User: The target is a DUF1893 domain-containing protein from Eubacteriales: MNKPLEQAWALLKEQELTCAVVCPDGRTLQSKERGIKPVLDWLRQDAGAIRGASAADKVVGKAAAMLFVHGGIRELHTDVISTPALAYLEEHHIPIAYETCVPHIINRDGTDMCPMEKRSLPLERPEDAFALFDSIIP

The starting minibinder has 73 residues: NHSSGLTEEEEEEFEEIIRTLNSKDDIDAEVRFHKIYARLYKKYGGGATPEGEERFYAEFMARKRRVMAELNQ

Structure prediction before any mutation:
């Protein structure tokens, strides 16, 4: 594992985060927000915020995967990934390490497929994912 | 055990995981839920057909709803 990815993973676990990013210049981005909020908000503020970065995230569905690709990350490590997310990252040549793969992400209260997972399934272009989720997530 | 059901040990573990998910808003409860989902999918997921996968998912979610209903009695 690359040193920046080891750093991101350690931050994730030690700081009890949901998402952690180590940028090429050594800066870190950290969040405890759920779902796609961390990556979406970073990209909202600065389109280049995570370019070339090593990312660690607890639960990655296709929506998050598409946003990571849109942001231009170098590599990703996660606890849980969905099959559509894994396929998407592999198609975009993003190195991905994961503990567990599931057919799809189930929503936070465990009652149905995650709404962001559902909405992401028909999307193909990373910029379409950003445009959609920027428009519907407060 | 019969061909469409979980073992007693799997049922107990599933119930405990659902109880935790229902009582906490924490990411690690969500991770544990998805881990048991993955494990049961691998063991019972209906093989390589879309129909088998849909059937597994429907049964998995129905089981979750039943456990939730019992916990909320």
């Amino acid at each position: 594992m690359n040193k920046p990815l080891e750093q991101a993973w350690a931050l994730l676990k030690e700081q009890e985060l949901t998402c952690a990013v180590v940028c090429p210049d050594g800066r870190t981005l950290q969040s405890k927000e759920r779902g796609i909020k961390p990556v979406l908000d970073w990209l909202r503020q600065d389109a280049g915020a995570i370019r070339g970065a090593s990312a660690a995230d607890k639960v990655v569905g296709k929506a998050a995967a598409m946003l990571f690709v849109h942001g231009g990350i170098r590599e990703l490590h996660t606890d849980v990934i969905s099959t559509p997310a894994l396929a998407y990252l592999e198609e975009h040549h993003i190195p991905i390490a994961y503990e567990t793969c599931v057919p799809h992400i189930i929503n936070r209260d465990g009652t149905d497929m995650c709404p962001m997972e559902k909405r992401s399934l028909p999307l193909e272009r990373p910029e379409d994912a950003f445009a959609l989720f920027d428009s519907i997530i407060p | 055990n019969h061909s469409s059901g979980l073992t007693e040990e799997e049922e107990e573990e599933f119930e405990e995981i659902i109880r935790t998910l229902n009582s906490k808003d924490d990411i690690d409860a969500e991770v544990r839920f998805h881990k048991i989902y993955a494990r049961l999918y691998k063991k019972y997921g209906g093989g390589a057909t879309p129909e088998g996968e849909e059937r597994f998912y429907a049964e998995f979610m129905a089981r979750k709803r039943r456990v939730m209903a019992e916990l909320n009695q």

Where does it sit?

Expert: Binder helices 2 and 3 cover the target's V80 and its stretch from T100 to M113. Nearby, binder D25 and E30 form salt bridges with target R34, and binder D28 with target K58. All structures and binding outcomes here are predicted from modelled complexes, not measured.

User: Is the binder mutation K64E expected to keep, gain or lose binding?

Expert: Likely to lose binding. In helix 3, K64 hydrogen-bonds to the backbone of target D109 and rests against G110. Glutamate only grazes that loop, and may be repelled by D109. The starting design remains the incumbent.

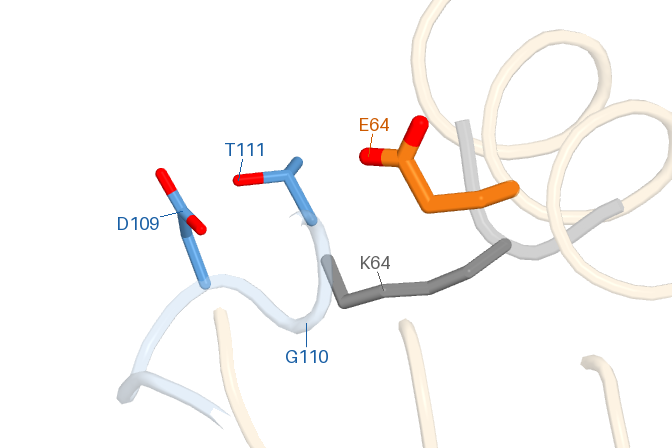
K64E beside target D109, G110 and T111, with the old side chain gray, the new one orange and target residues blue. Here and below, any dashes link polar atoms that lie close in one sampled model; the text goes by what most predictions agree on, which may be fewer bonds.

User: Would swapping the incumbent for E30Y improve it?

Expert: No, a predicted setback. This helix 2 position trades its salt bridge to target R34 for contacts with V59, N107 and R108 and a hydrogen bond to the I106 backbone. Binder I27, M61 and K64 also lose contacts, so the gains apparently fall short.

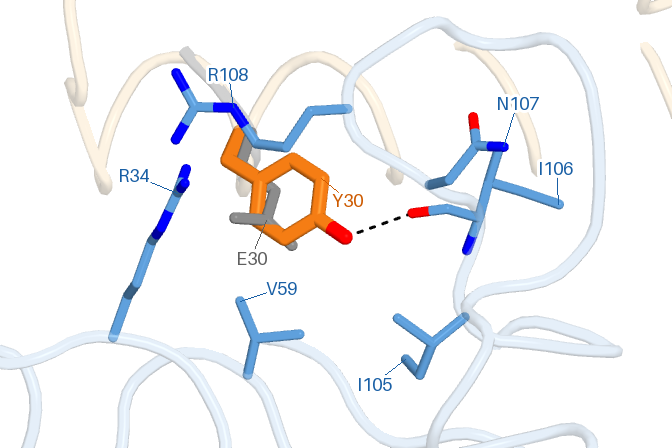
E30Y among target R34, V59 and I105 to R108.

User: Does D25Y enhance binding?

Expert: No, it reduces predicted binding. Tyrosine in this binder loop touches target R34 but cannot pair with its charge. Binder E30's salt bridge goes too, which probably adds to the cost.

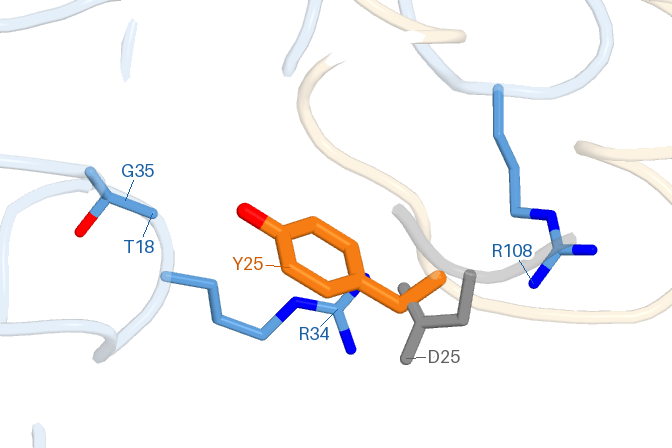
D25Y near target T18, R34, G35 and R108.

User: Will K64G let the binder engage more strongly?

Expert: Yes, more strongly in the model. The hydrogen bond to target D109 disappears, but binder R65 now hydrogen-bonds to the target's T111 backbone, and binder I18 reaches target G110. Removing the side chain may let helix 3 settle closer. K64G becomes the incumbent.

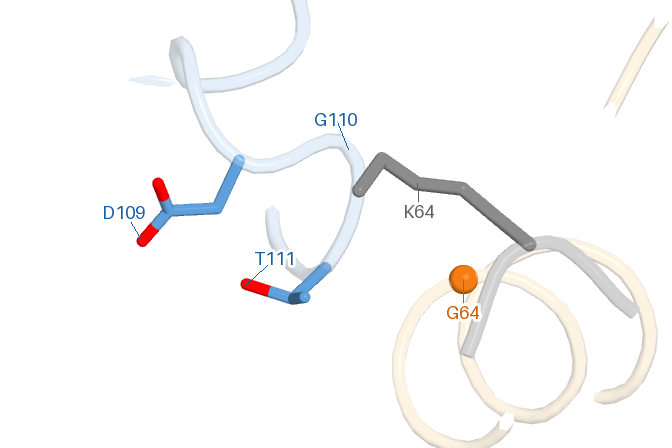
K64G beside target D109, G110 and T111.

User: Hypothetically, would G64D make binding worse or better?

Expert: Much worse, by prediction. Aspartate presses against target G110, which glycine only skims, and binder I18 loses its contact there. It plausibly crowds the loop while bringing negative charge near target D109.

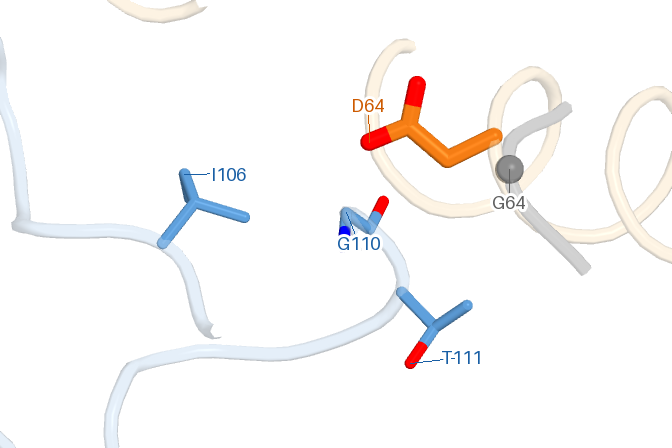
G64D with target I106, G110 and T111.

User: How would you characterise the impact of M61L on the bound state?

Expert: The modelled bound state is stabilised. Leucine keeps methionine's contacts from helix 3 to target I106, T111 and D112. Binder Y57 regains contact with I106 but loses its hydrogen bond to the target's M113 backbone. The less flexible leucine may fit this spot better. The incumbent is now M61L/K64G.

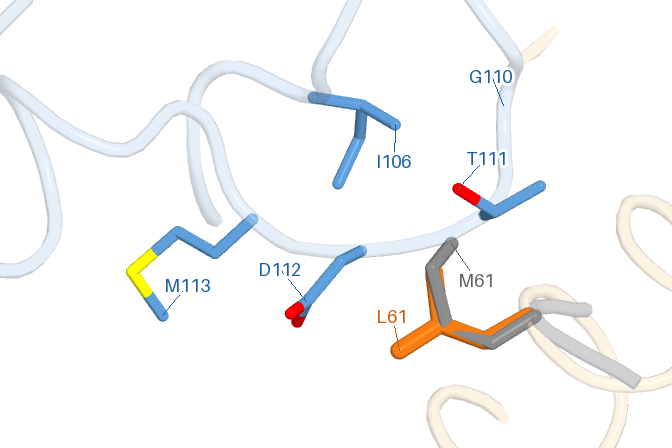
M61L against target I106 and G110 to M113.

User: Is H34N expected to keep, gain or lose binding?

Expert: Likely to keep it. In helix 2, H34 contacts target V80, V102, I105 and I106 and hydrogen-bonds to the I106 backbone. Asparagine retains only the valine contacts, so that bond seems dispensable. The incumbent stands.

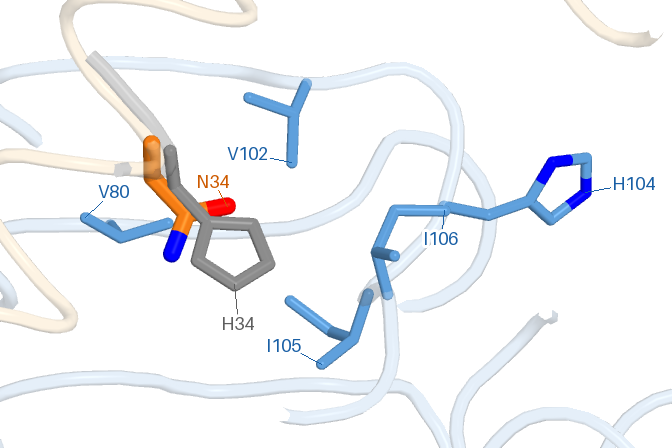
H34N near target V80, V102 and H104 to I106.

User: Would the next step, F60E, be an improvement?

Expert: No, a large predicted setback. F60, in helix 3, only brushes target I106 and G110. With glutamate, binder F33 loses contact with G110. Such light contacts explain little; perhaps the ring supports the binder's own packing.

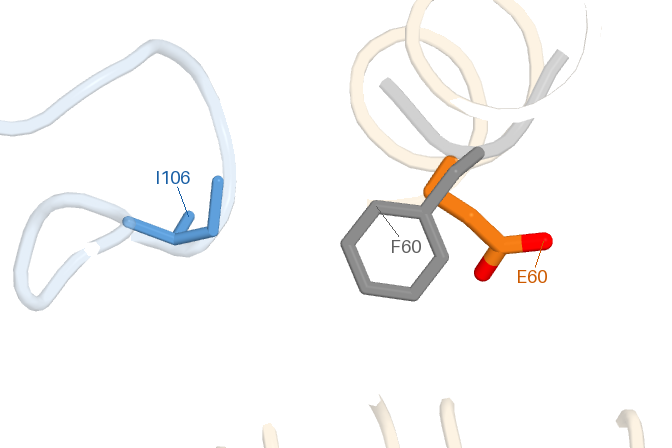
F60E near target I106.

User: Does G45V enhance binding?

Expert: No, predicted binding is essentially unaltered. Neither residue at this helix 2 position makes steady contact with the target. G45 stays.

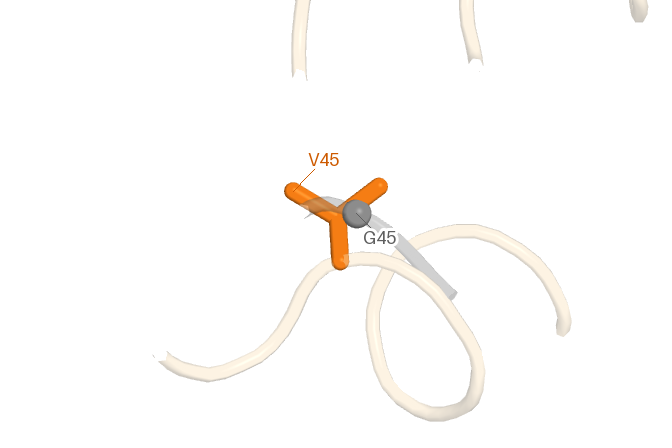
G45V, with no target residue close enough to draw.

User: Will F60K let the binder engage more strongly?

Expert: No, far less strongly in the model. Like glutamate, lysine loses the slight touch on target I106 and costs binder F33 its contact with target G110. Both charges fare badly, suggesting that the hydrophobic ring matters.

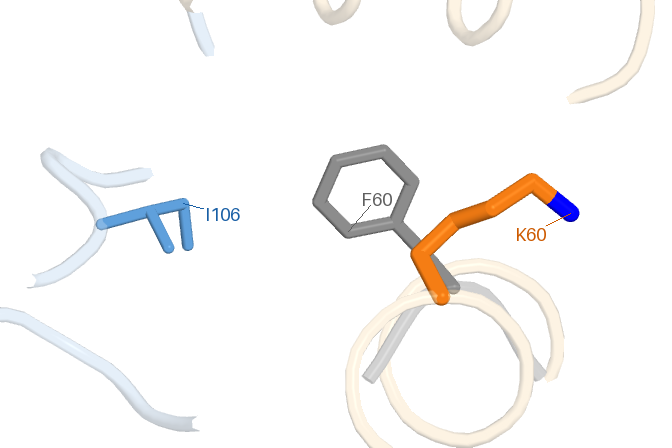
F60K near target I106.

User: Would G64Y make binding worse or better?

Expert: Much worse, the prediction says. Tyrosine lies against target D109 and G110 and restores a hydrogen bond to the D109 backbone, but binder L61 loses target I106 and D112. Glycine outperforms every side chain tried here, which points to limited room.

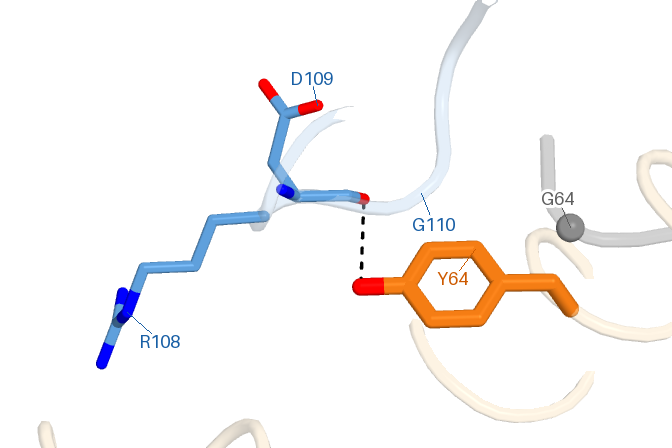
G64Y beside target R108, D109 and G110.

User: What is the impact of E30D on the bound state?

Expert: It is predicted to be about unaltered. The shorter acid gives up contact with target V59 but keeps the salt bridge to R34, which appears sufficient. The incumbent keeps E30.

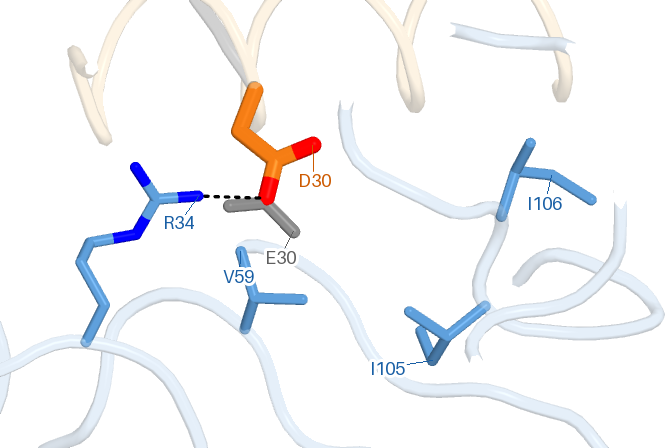
E30D with target R34, V59, I105 and I106.

User: Is H34I expected to keep, gain or lose binding?

Expert: Likely to lose a great deal. Isoleucine touches target V59, V80 and V102 but loses I105 and I106, including the hydrogen bond. Asparagine loses those too without harm, so the cause may be isoleucine's β-branched shape or its lack of polarity beside the target backbone.

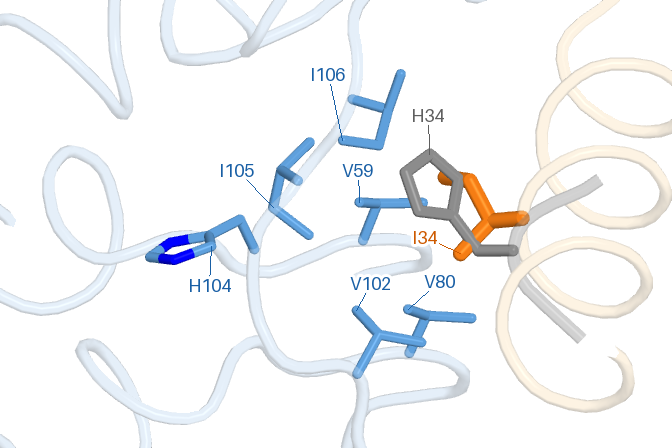
H34I among target V59, V80, V102 and H104 to I106.

User: Would swapping in E30F improve the incumbent?

Expert: No, it is a predicted lateral change. The ring lies against target V59, I105, I106 and R108, perhaps offsetting the lost R34 salt bridge. Tyrosine's poorer showing could reflect its hydroxyl or the different incumbent at that step. E30 stays.

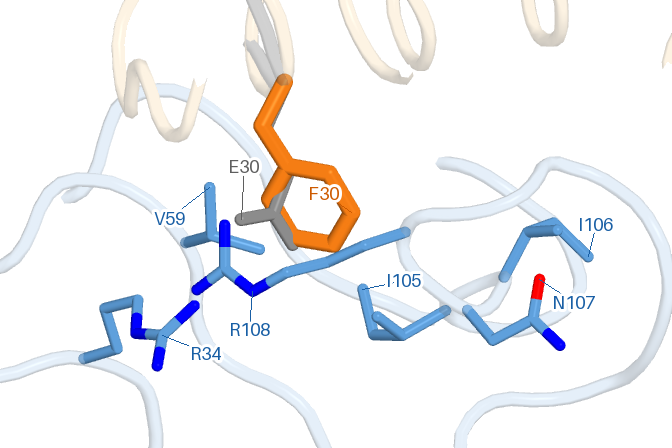
E30F among target R34, V59 and I105 to R108.

User: Does Y41T enhance binding?

Expert: No, computed binding is about the same. Threonine in helix 2 still touches target P103, and binder E54 gains a hydrogen bond to target H104. The ring seems unnecessary, but the incumbent is unchanged.

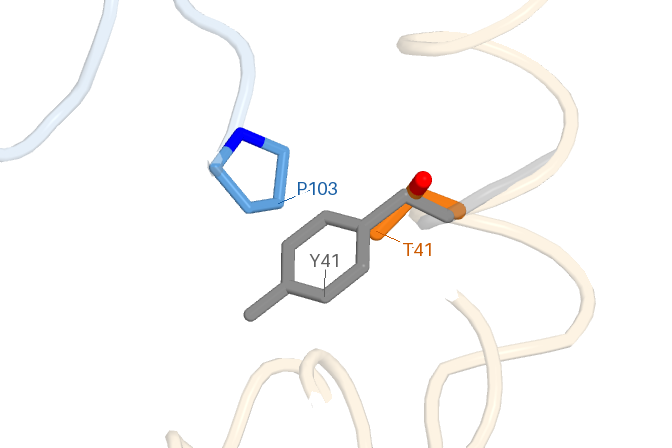
Y41T beside target P103.

User: Will D26V let the binder engage more strongly?

Expert: No, far less strongly, as modelled. D26, in the binder loop, hardly reaches target R34. Valine touches it more, but binder D25 and E30 both lose their salt bridges to it. D26 may shape the loop that positions those acids.

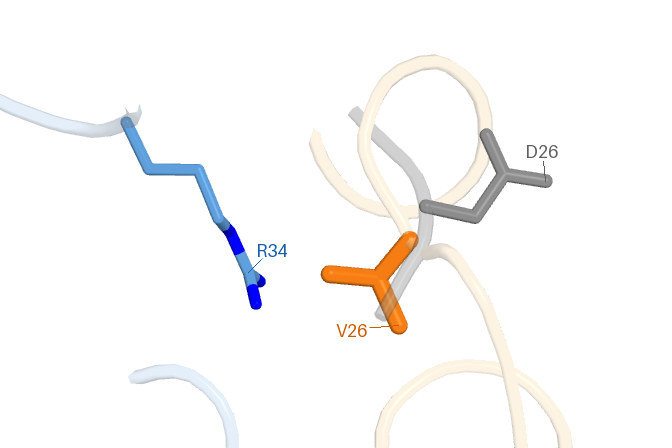
D26V beside target R34.

User: Which design is best overall?

Expert: M61L/K64G, predicted to bind better than the start, with a confidently modelled interface: NHSSGLTEEEEEEFEEIIRTLNSKDDIDAEVRFHKIYARLYKKYGGGATPEGEERFYAEFLARGRRVMAELNQ

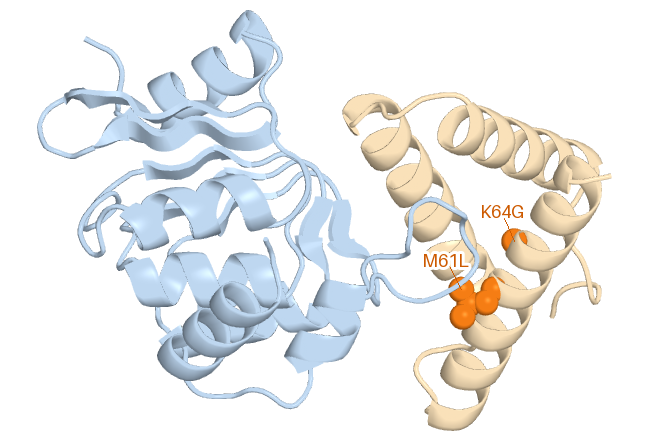
The final complex, with the target pale blue, the binder pale orange and the changed side chains as orange spheres.

User: What does this target want from a binder?

Expert: The predictions favor a close, hydrophobic fit around target I106 and the D109 to D112 loop. Binder F33, Y37, Y57 and L61 surround I106, while glycine at 64 seems to leave room for R65 to reach T111. Around target R34 and K58, they favor acidic partners, supplied by binder D25, D28 and E30, with D26 retained. Binder I27 and V31 add nonpolar contacts there, though these positions and D28 are untested.

On the binder, position 34 accepts histidine or asparagine, 30 accepts either acid or phenylalanine, and 41 and 45 tolerate the changes tried. The predictions disfavor acids or bulk at 64, charge at 60, isoleucine at 34, tyrosine at 30, and loop changes at 25 or 26 that break the salt bridges to target R34.